Shaping a Helical Minibinder Against a WXG100 Protein

The target was a Bacillaceae protein, or possibly one domain of it, from the WXG100 family of small helical type VII secretion substrates. Its site was a long, mostly helical surface, rich in leucine and isoleucine and dotted with aromatic and charged side chains. The binder was a 73-residue minibinder with two helices.

Target sequence: MKVNVGQAYSQAGRISGYAQDLNDIKSRLQDFKGNLNSGWQATEVAYINNAINSISREVSELQTLLFHLSSDITSAAEQIRREEEAREAAERAAAEKAAAEREAKLKEARMK

Starting binder: MSKQKKKVEKIKKVLESIKNDYEELFIEIQENKGFGDDEAYEALKELFSEGLSILKEAIEDALDILKDIPIKK

All structures and binding outcomes here came from computation, and none was measured. Each round made one or two replacements in the working design, the best binder so far, and was judged against it.

Round 1. The binder took I18K in its first helix and D61K in its second, and predicted affinity decreased sharply. I18 had rested against the target's E58, V59 and L62, while D61 had formed a salt bridge with target R14. The variant could not be placed reliably. Charging a hydrophobic contact and reversing a paired charge were both plausible causes.

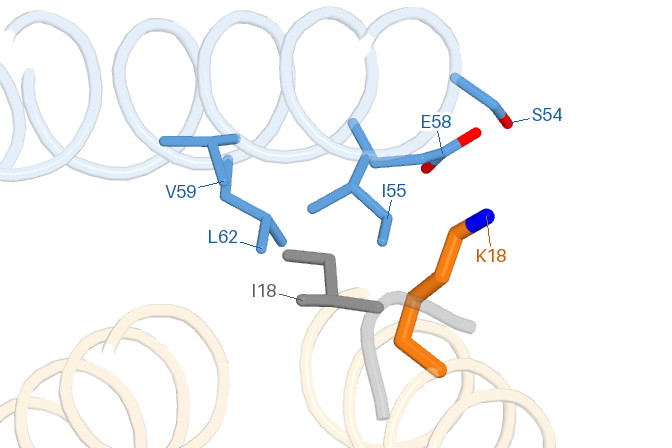
Binder replacement I18K near target E58, V59 and L62, with the old side chain gray, the new one orange and target residues blue. Each close-up shows one of several predicted models, with close polar atoms joined by dashes; the description keeps to bonds found in a majority of the models.

Round 2. G51A and I65V, both in the second helix, left predicted affinity essentially unchanged. Alanine firmed up glycine's faint contact with target I25. The shorter valine kept the target's Q11 and I73 but lost I15, and binder P70 left target V3. Gains and losses may have cancelled, and neither replacement was kept.

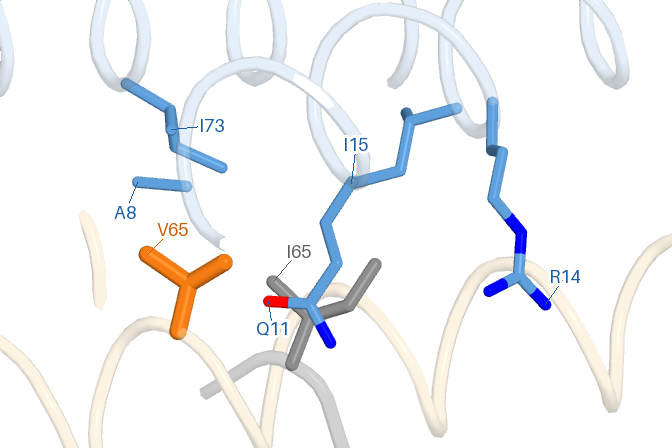
Binder replacement I65V beside target Q11, I15 and I73.

Round 3. K10L with I11L was predicted to impair binding, and the pair was dropped. In the first helix, K10 had made a salt bridge with target E61, and I11 had nestled among target L62, L65, L66 and L69. Leucine could not supply that salt bridge, but with no dependable model of the complex, neither replacement could be singled out.

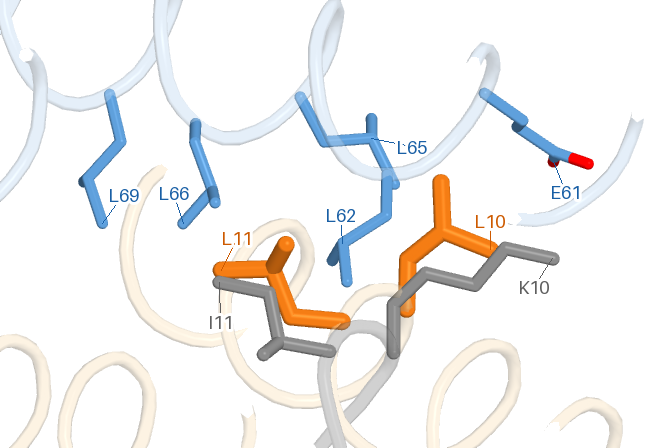
Binder replacements K10L and I11L with target E61, L62, L65, L66 and L69.

Round 4. I11F made no appreciable difference to predicted affinity and was set aside. Phenylalanine met the same target leucines as isoleucine had, suggesting that this patch had room for a ring but did not reward it. Elsewhere, binder L25 gained target I55, while the binder's tail lost target V3 and A8.

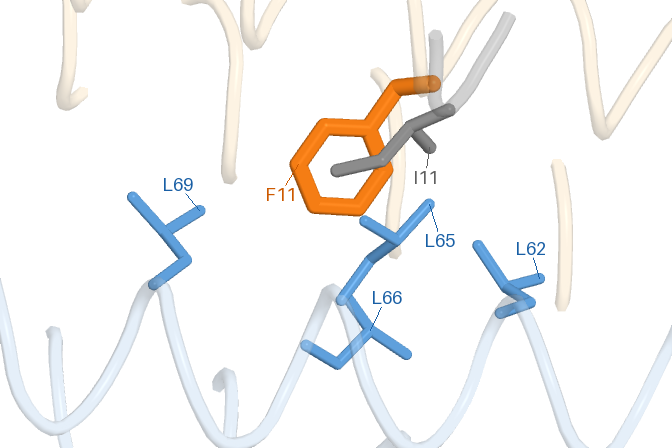
Binder replacement I11F among target L62, L65, L66 and L69.

Round 5. Together, D21F and I59W were expected to hurt binding. Binder D21 had lain against target I55, close to the like charge of E58, and binder I59 had lacked a consistent target contact. Removing that repulsion looked sensible, but the variant's placement was uncertain. Either large ring might have crowded the helices, and both were discarded.

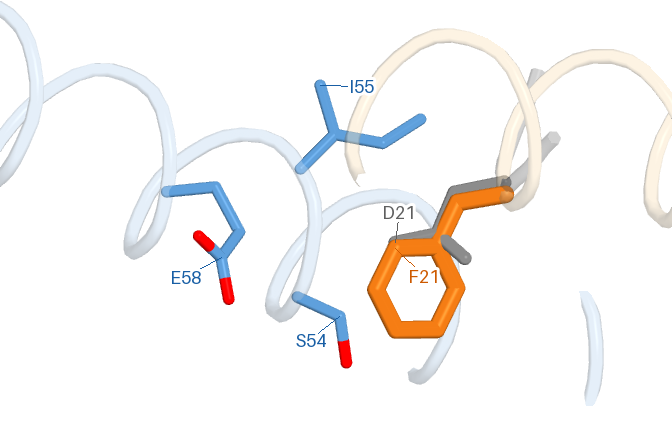
Binder replacement D21F near target S54, I55 and E58.

Round 6. With Q4V, near the start of the first helix, predicted affinity held steady. Glutamine had only grazed target L69 and D72, whereas valine settled against L69. Binder K3 and K7 also gained contacts nearby, and binder I69 lost target A8. The reshuffling brought no clear benefit, so glutamine stayed.

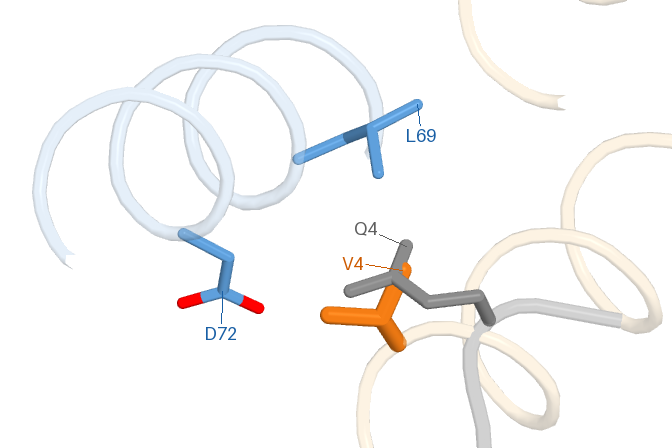
Binder replacement Q4V beside target L69 and D72.

Round 7. F35M, at the end of the first helix, was expected neither to help nor to hurt. Phenylalanine had brushed the target's W40 and E44, and the more flexible methionine lay against A42 and E44. This peripheral contact apparently mattered little, and it was not adopted.

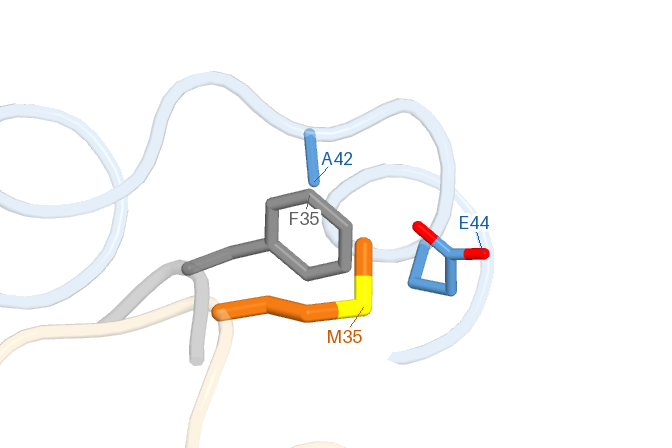
Binder replacement F35M next to target A42 and E44.

Round 8. Predicted affinity decreased with D21N and I29W, both in the first helix. Asparagine removed the negative charge near target E58 with little change in size, while tryptophan enlarged a side chain that had rested on target F32. Crowding was a reasonable suspicion, but no trustworthy arrangement emerged to confirm it. Both were dropped.

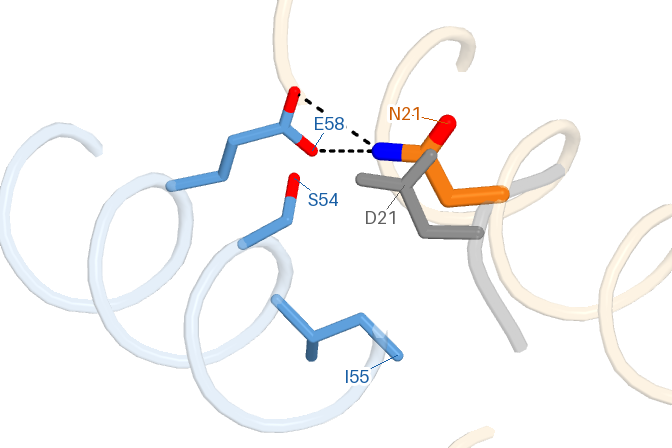
Binder replacement D21N near target S54, I55 and E58.

Round 9. K7Y, in the first helix, was predicted to improve binding. Lysine had formed a salt bridge with target D72. Tyrosine laid its ring against the target's H68, L69 and D72, and hydrogen-bonded to D72 and to the backbone of H68 and L69. Binder K3 took over the salt bridge, so the design probably gained a snug aromatic contact without sacrificing the charge pair. This became the working design.

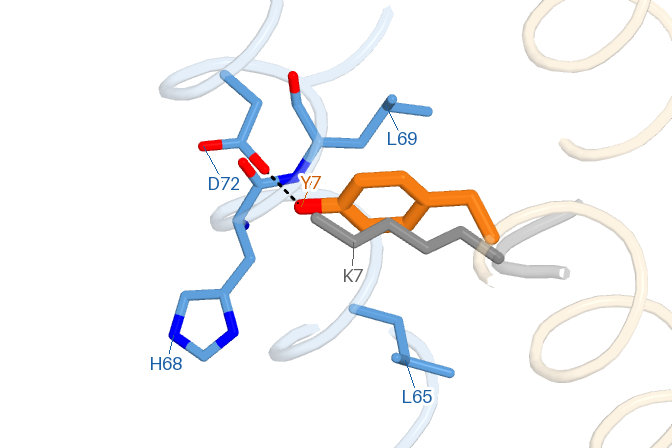
Binder replacement K7Y with target L65, H68, L69 and D72.

Round 10. A62S, in the second helix, left predicted affinity about level. Alanine had sat just within reach of target I15, L66 and L69, and serine made firmer contact with I15. A small polar group seemed tolerable beside these hydrophobic residues, but the working design stayed as it was.

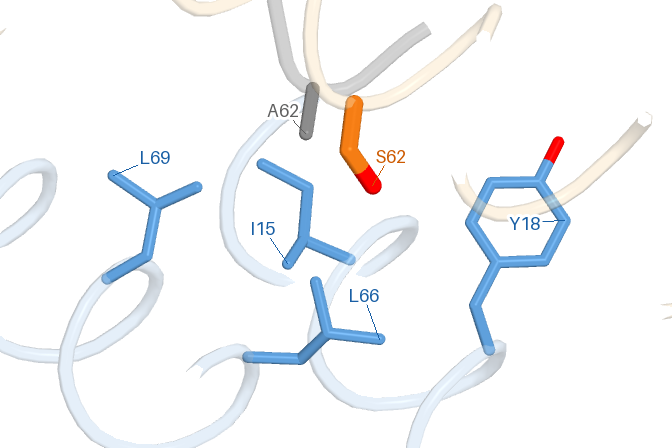
Binder replacement A62S near target I15, Y18, L66 and L69.

Round 11. I11L was tried alone, and predicted affinity increased. In the working design, isoleucine touched target L62 and L65, while leucine retained only L65, so the contacts did not explain the gain. Leucine's greater preference for helices may have contributed. The result cast suspicion on K10L in round 3, although that design had also lacked Y7. I11L was carried forward.

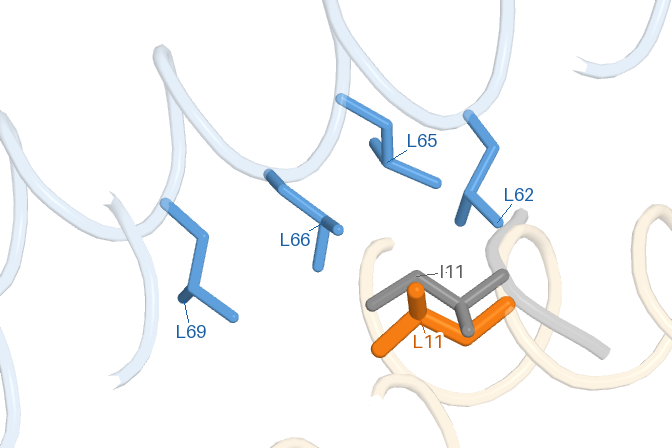
Binder replacement I11L among target L62, L65, L66 and L69.

Round 12. Combining F35L with D37A, in the loop between the helices, had no clear effect on predicted binding. Leucine traded phenylalanine's contacts with target W40 and A42 for a backbone hydrogen bond to W40, and alanine leaned on W40 more than aspartate had. However, binder I29 lost W40 and binder E28 lost target Y47, perhaps offsetting this. Neither replacement was retained.

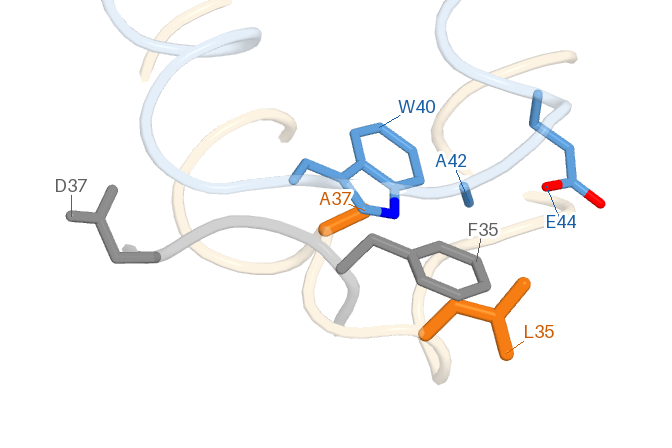
Binder replacements F35L and D37A around target W40, A42 and E44.

Round 13. Predicted affinity scarcely moved with A58L, in the second helix. Leucine kept alanine's contact with target Y18 and reached L22, but binder L55 lost that same L22, and binder I29 lost target F32. The extra bulk seemed merely to redistribute the packing, so alanine remained.

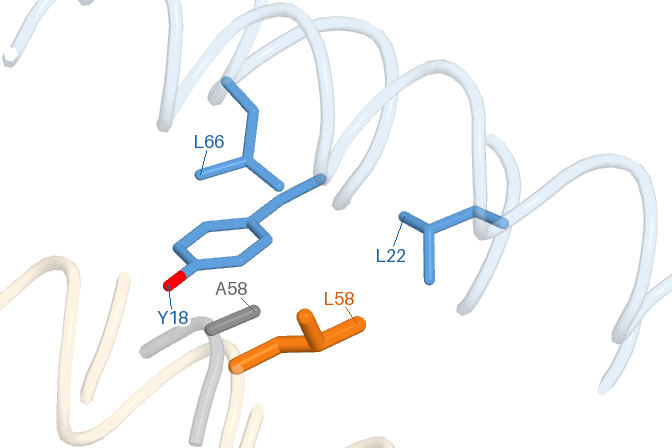
Binder replacement A58L beside target Y18, L22 and L66.

Round 14. A58K was predicted to impair binding severely. Lysine still touched target Y18 and added a salt bridge with the target's D21, and binder L11 and I59 gained target L66. Yet binder D61 lost its salt bridge with target R14, and binder I29 lost W40. Since leucine had been tolerated, charge beside a hydrophobic surface was a likelier problem than size. The lysine was rejected.

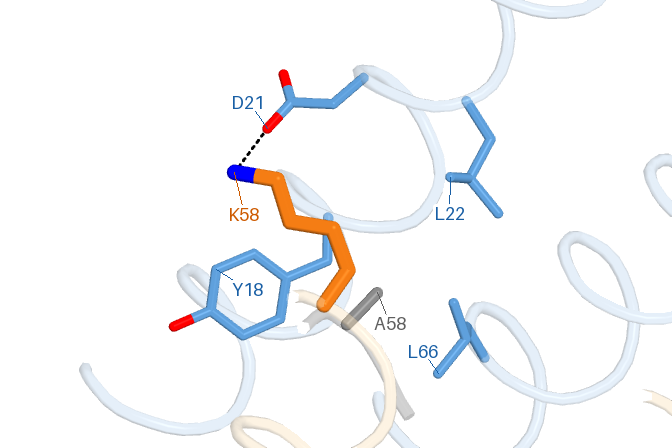
Binder replacement A58K with target Y18, D21, L22 and L66.

Round 15. A40V, early in the second helix, produced no real shift in predicted affinity. Alanine had skimmed target F32 and W40, and valine pressed more fully against F32. Valine's poorer fit to a helix may have offset the added contact, and it was not kept.

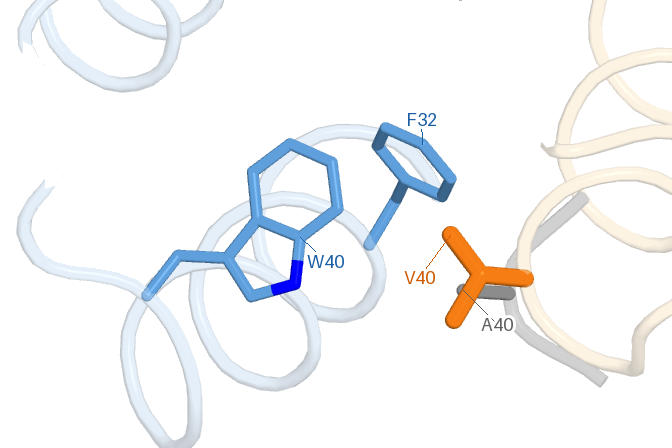
Binder replacement A40V near target F32 and W40.

Round 16. D61R was expected to hurt binding. Aspartate had paired with target R14 and both touched and hydrogen-bonded to target Y18. Arginine kept only the nonpolar contact with Y18 and brought a positive charge near R14. Losing the polar pairing was the likely cost, consistent with round 1, and aspartate stayed.

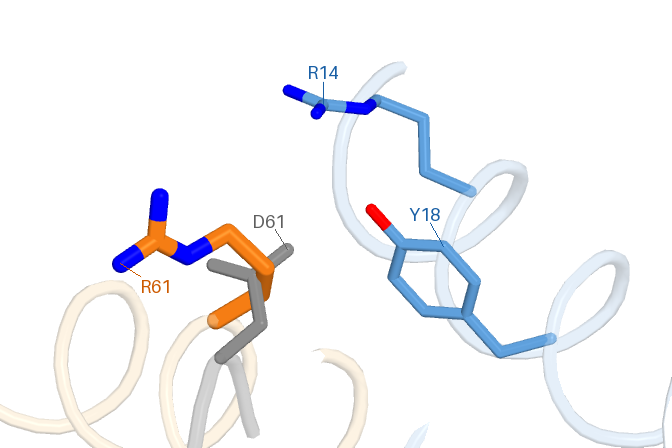
Binder replacement D61R facing target R14 and Y18.

Round 17. When E50F and D61M were combined in the second helix, predicted affinity decreased. Phenylalanine lay against target R28 and methionine against target R14 and Y18, but the salt bridges to both arginines and the hydrogen bond to Y18 vanished. Binder E28 also lost target Y47. Nonpolar contact seemed a poor substitute for charge pairing, though each replacement's share was unresolved. Both were discarded.

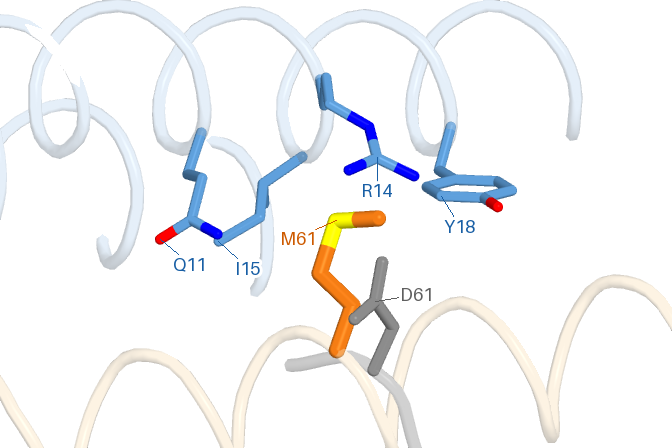
Binder replacement D61M near target Q11, R14, I15 and Y18.

Round 18. G36I with A62S was predicted to improve binding. In the connecting loop, glycine had made no lasting contact, whereas isoleucine rested on target W40, which binder I29 relinquished. Serine, like alanine, only skirted target I15, L66 and L69, now also grazing Y18. Its neutral result in round 10 pointed toward the isoleucine, but G36I was never tested alone. Both entered the working design.

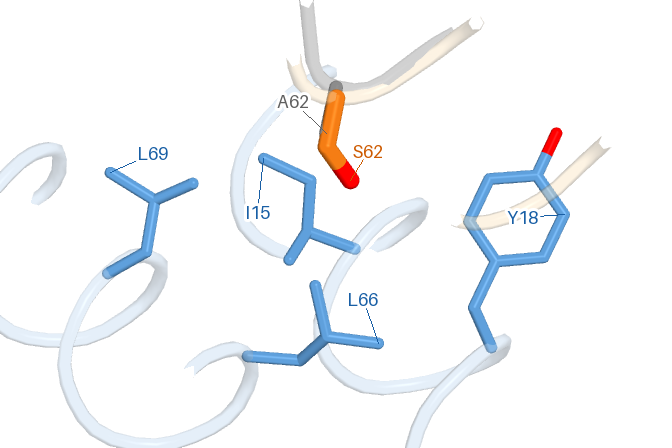
Binder replacement A62S beside target I15, Y18, L66 and L69.

Round 19. L25N and F35K, both in the first helix, left predicted affinity much the same. Leucine had covered target A51, I52 and I55, and asparagine kept only A51. Lysine faintly reached target W40 and Y47, where phenylalanine now had no stable contact. Binder L55 lost target I25, but binder I29 and N32 gained Y47, possibly compensating. The pair was not adopted.

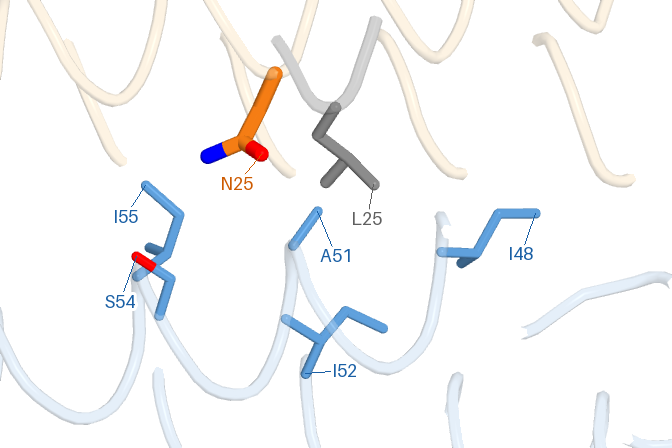
Binder replacement L25N near target I48, A51, I52, S54 and I55.

The best design overall came from round 18 and carried K7Y, I11L, G36I and A62S. Its predicted affinity was far higher than the starting binder's, and its interface was modelled with confidence.

Final binder: MSKQKKYVEKLKKVLESIKNDYEELFIEIQENKGFIDDEAYEALKELFSEGLSILKEAIEDSLDILKDIPIKK

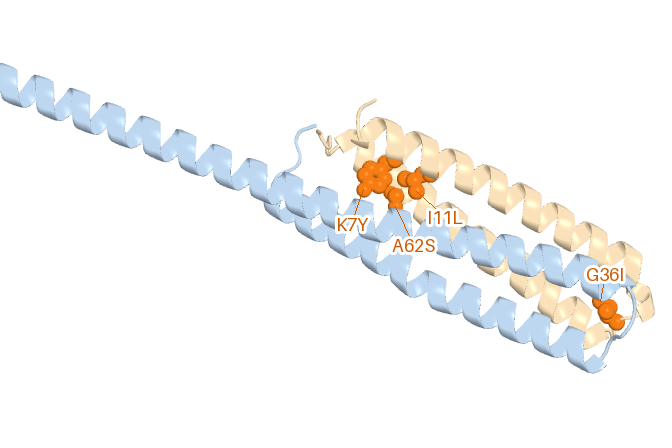
The final complex, with the target pale blue, the binder pale orange and side chains differing from the start as orange spheres.

What did this target want? The predictions favored two helices presenting a hydrophobic face with well-placed polar partners. On the binder's first helix, they favored tyrosine at position 7 against target H68, L69 and D72, with binder K3 supplying the salt bridge, and leucine at position 11 against target L65. Binder V14, I18, Y22, L44, L47, I54 and L55 continued the nonpolar face, although none was tested alone. In the loop, hydrophobic I36 against target W40 was favored, at least alongside S62.

On the second helix, the predictions favored an acid at position 61 for target R14 and Y18, probably another at 50 for target R28, and an uncharged side chain at 58. They disfavored lysine at 58, giving up the aspartate at 61, and the paired replacements that charged position 18, removed K10, or combined a change at 21 with a new tryptophan. Extra contacts at positions 4, 35 and 40 earned little, and even a new salt bridge could accompany a large loss in predicted affinity.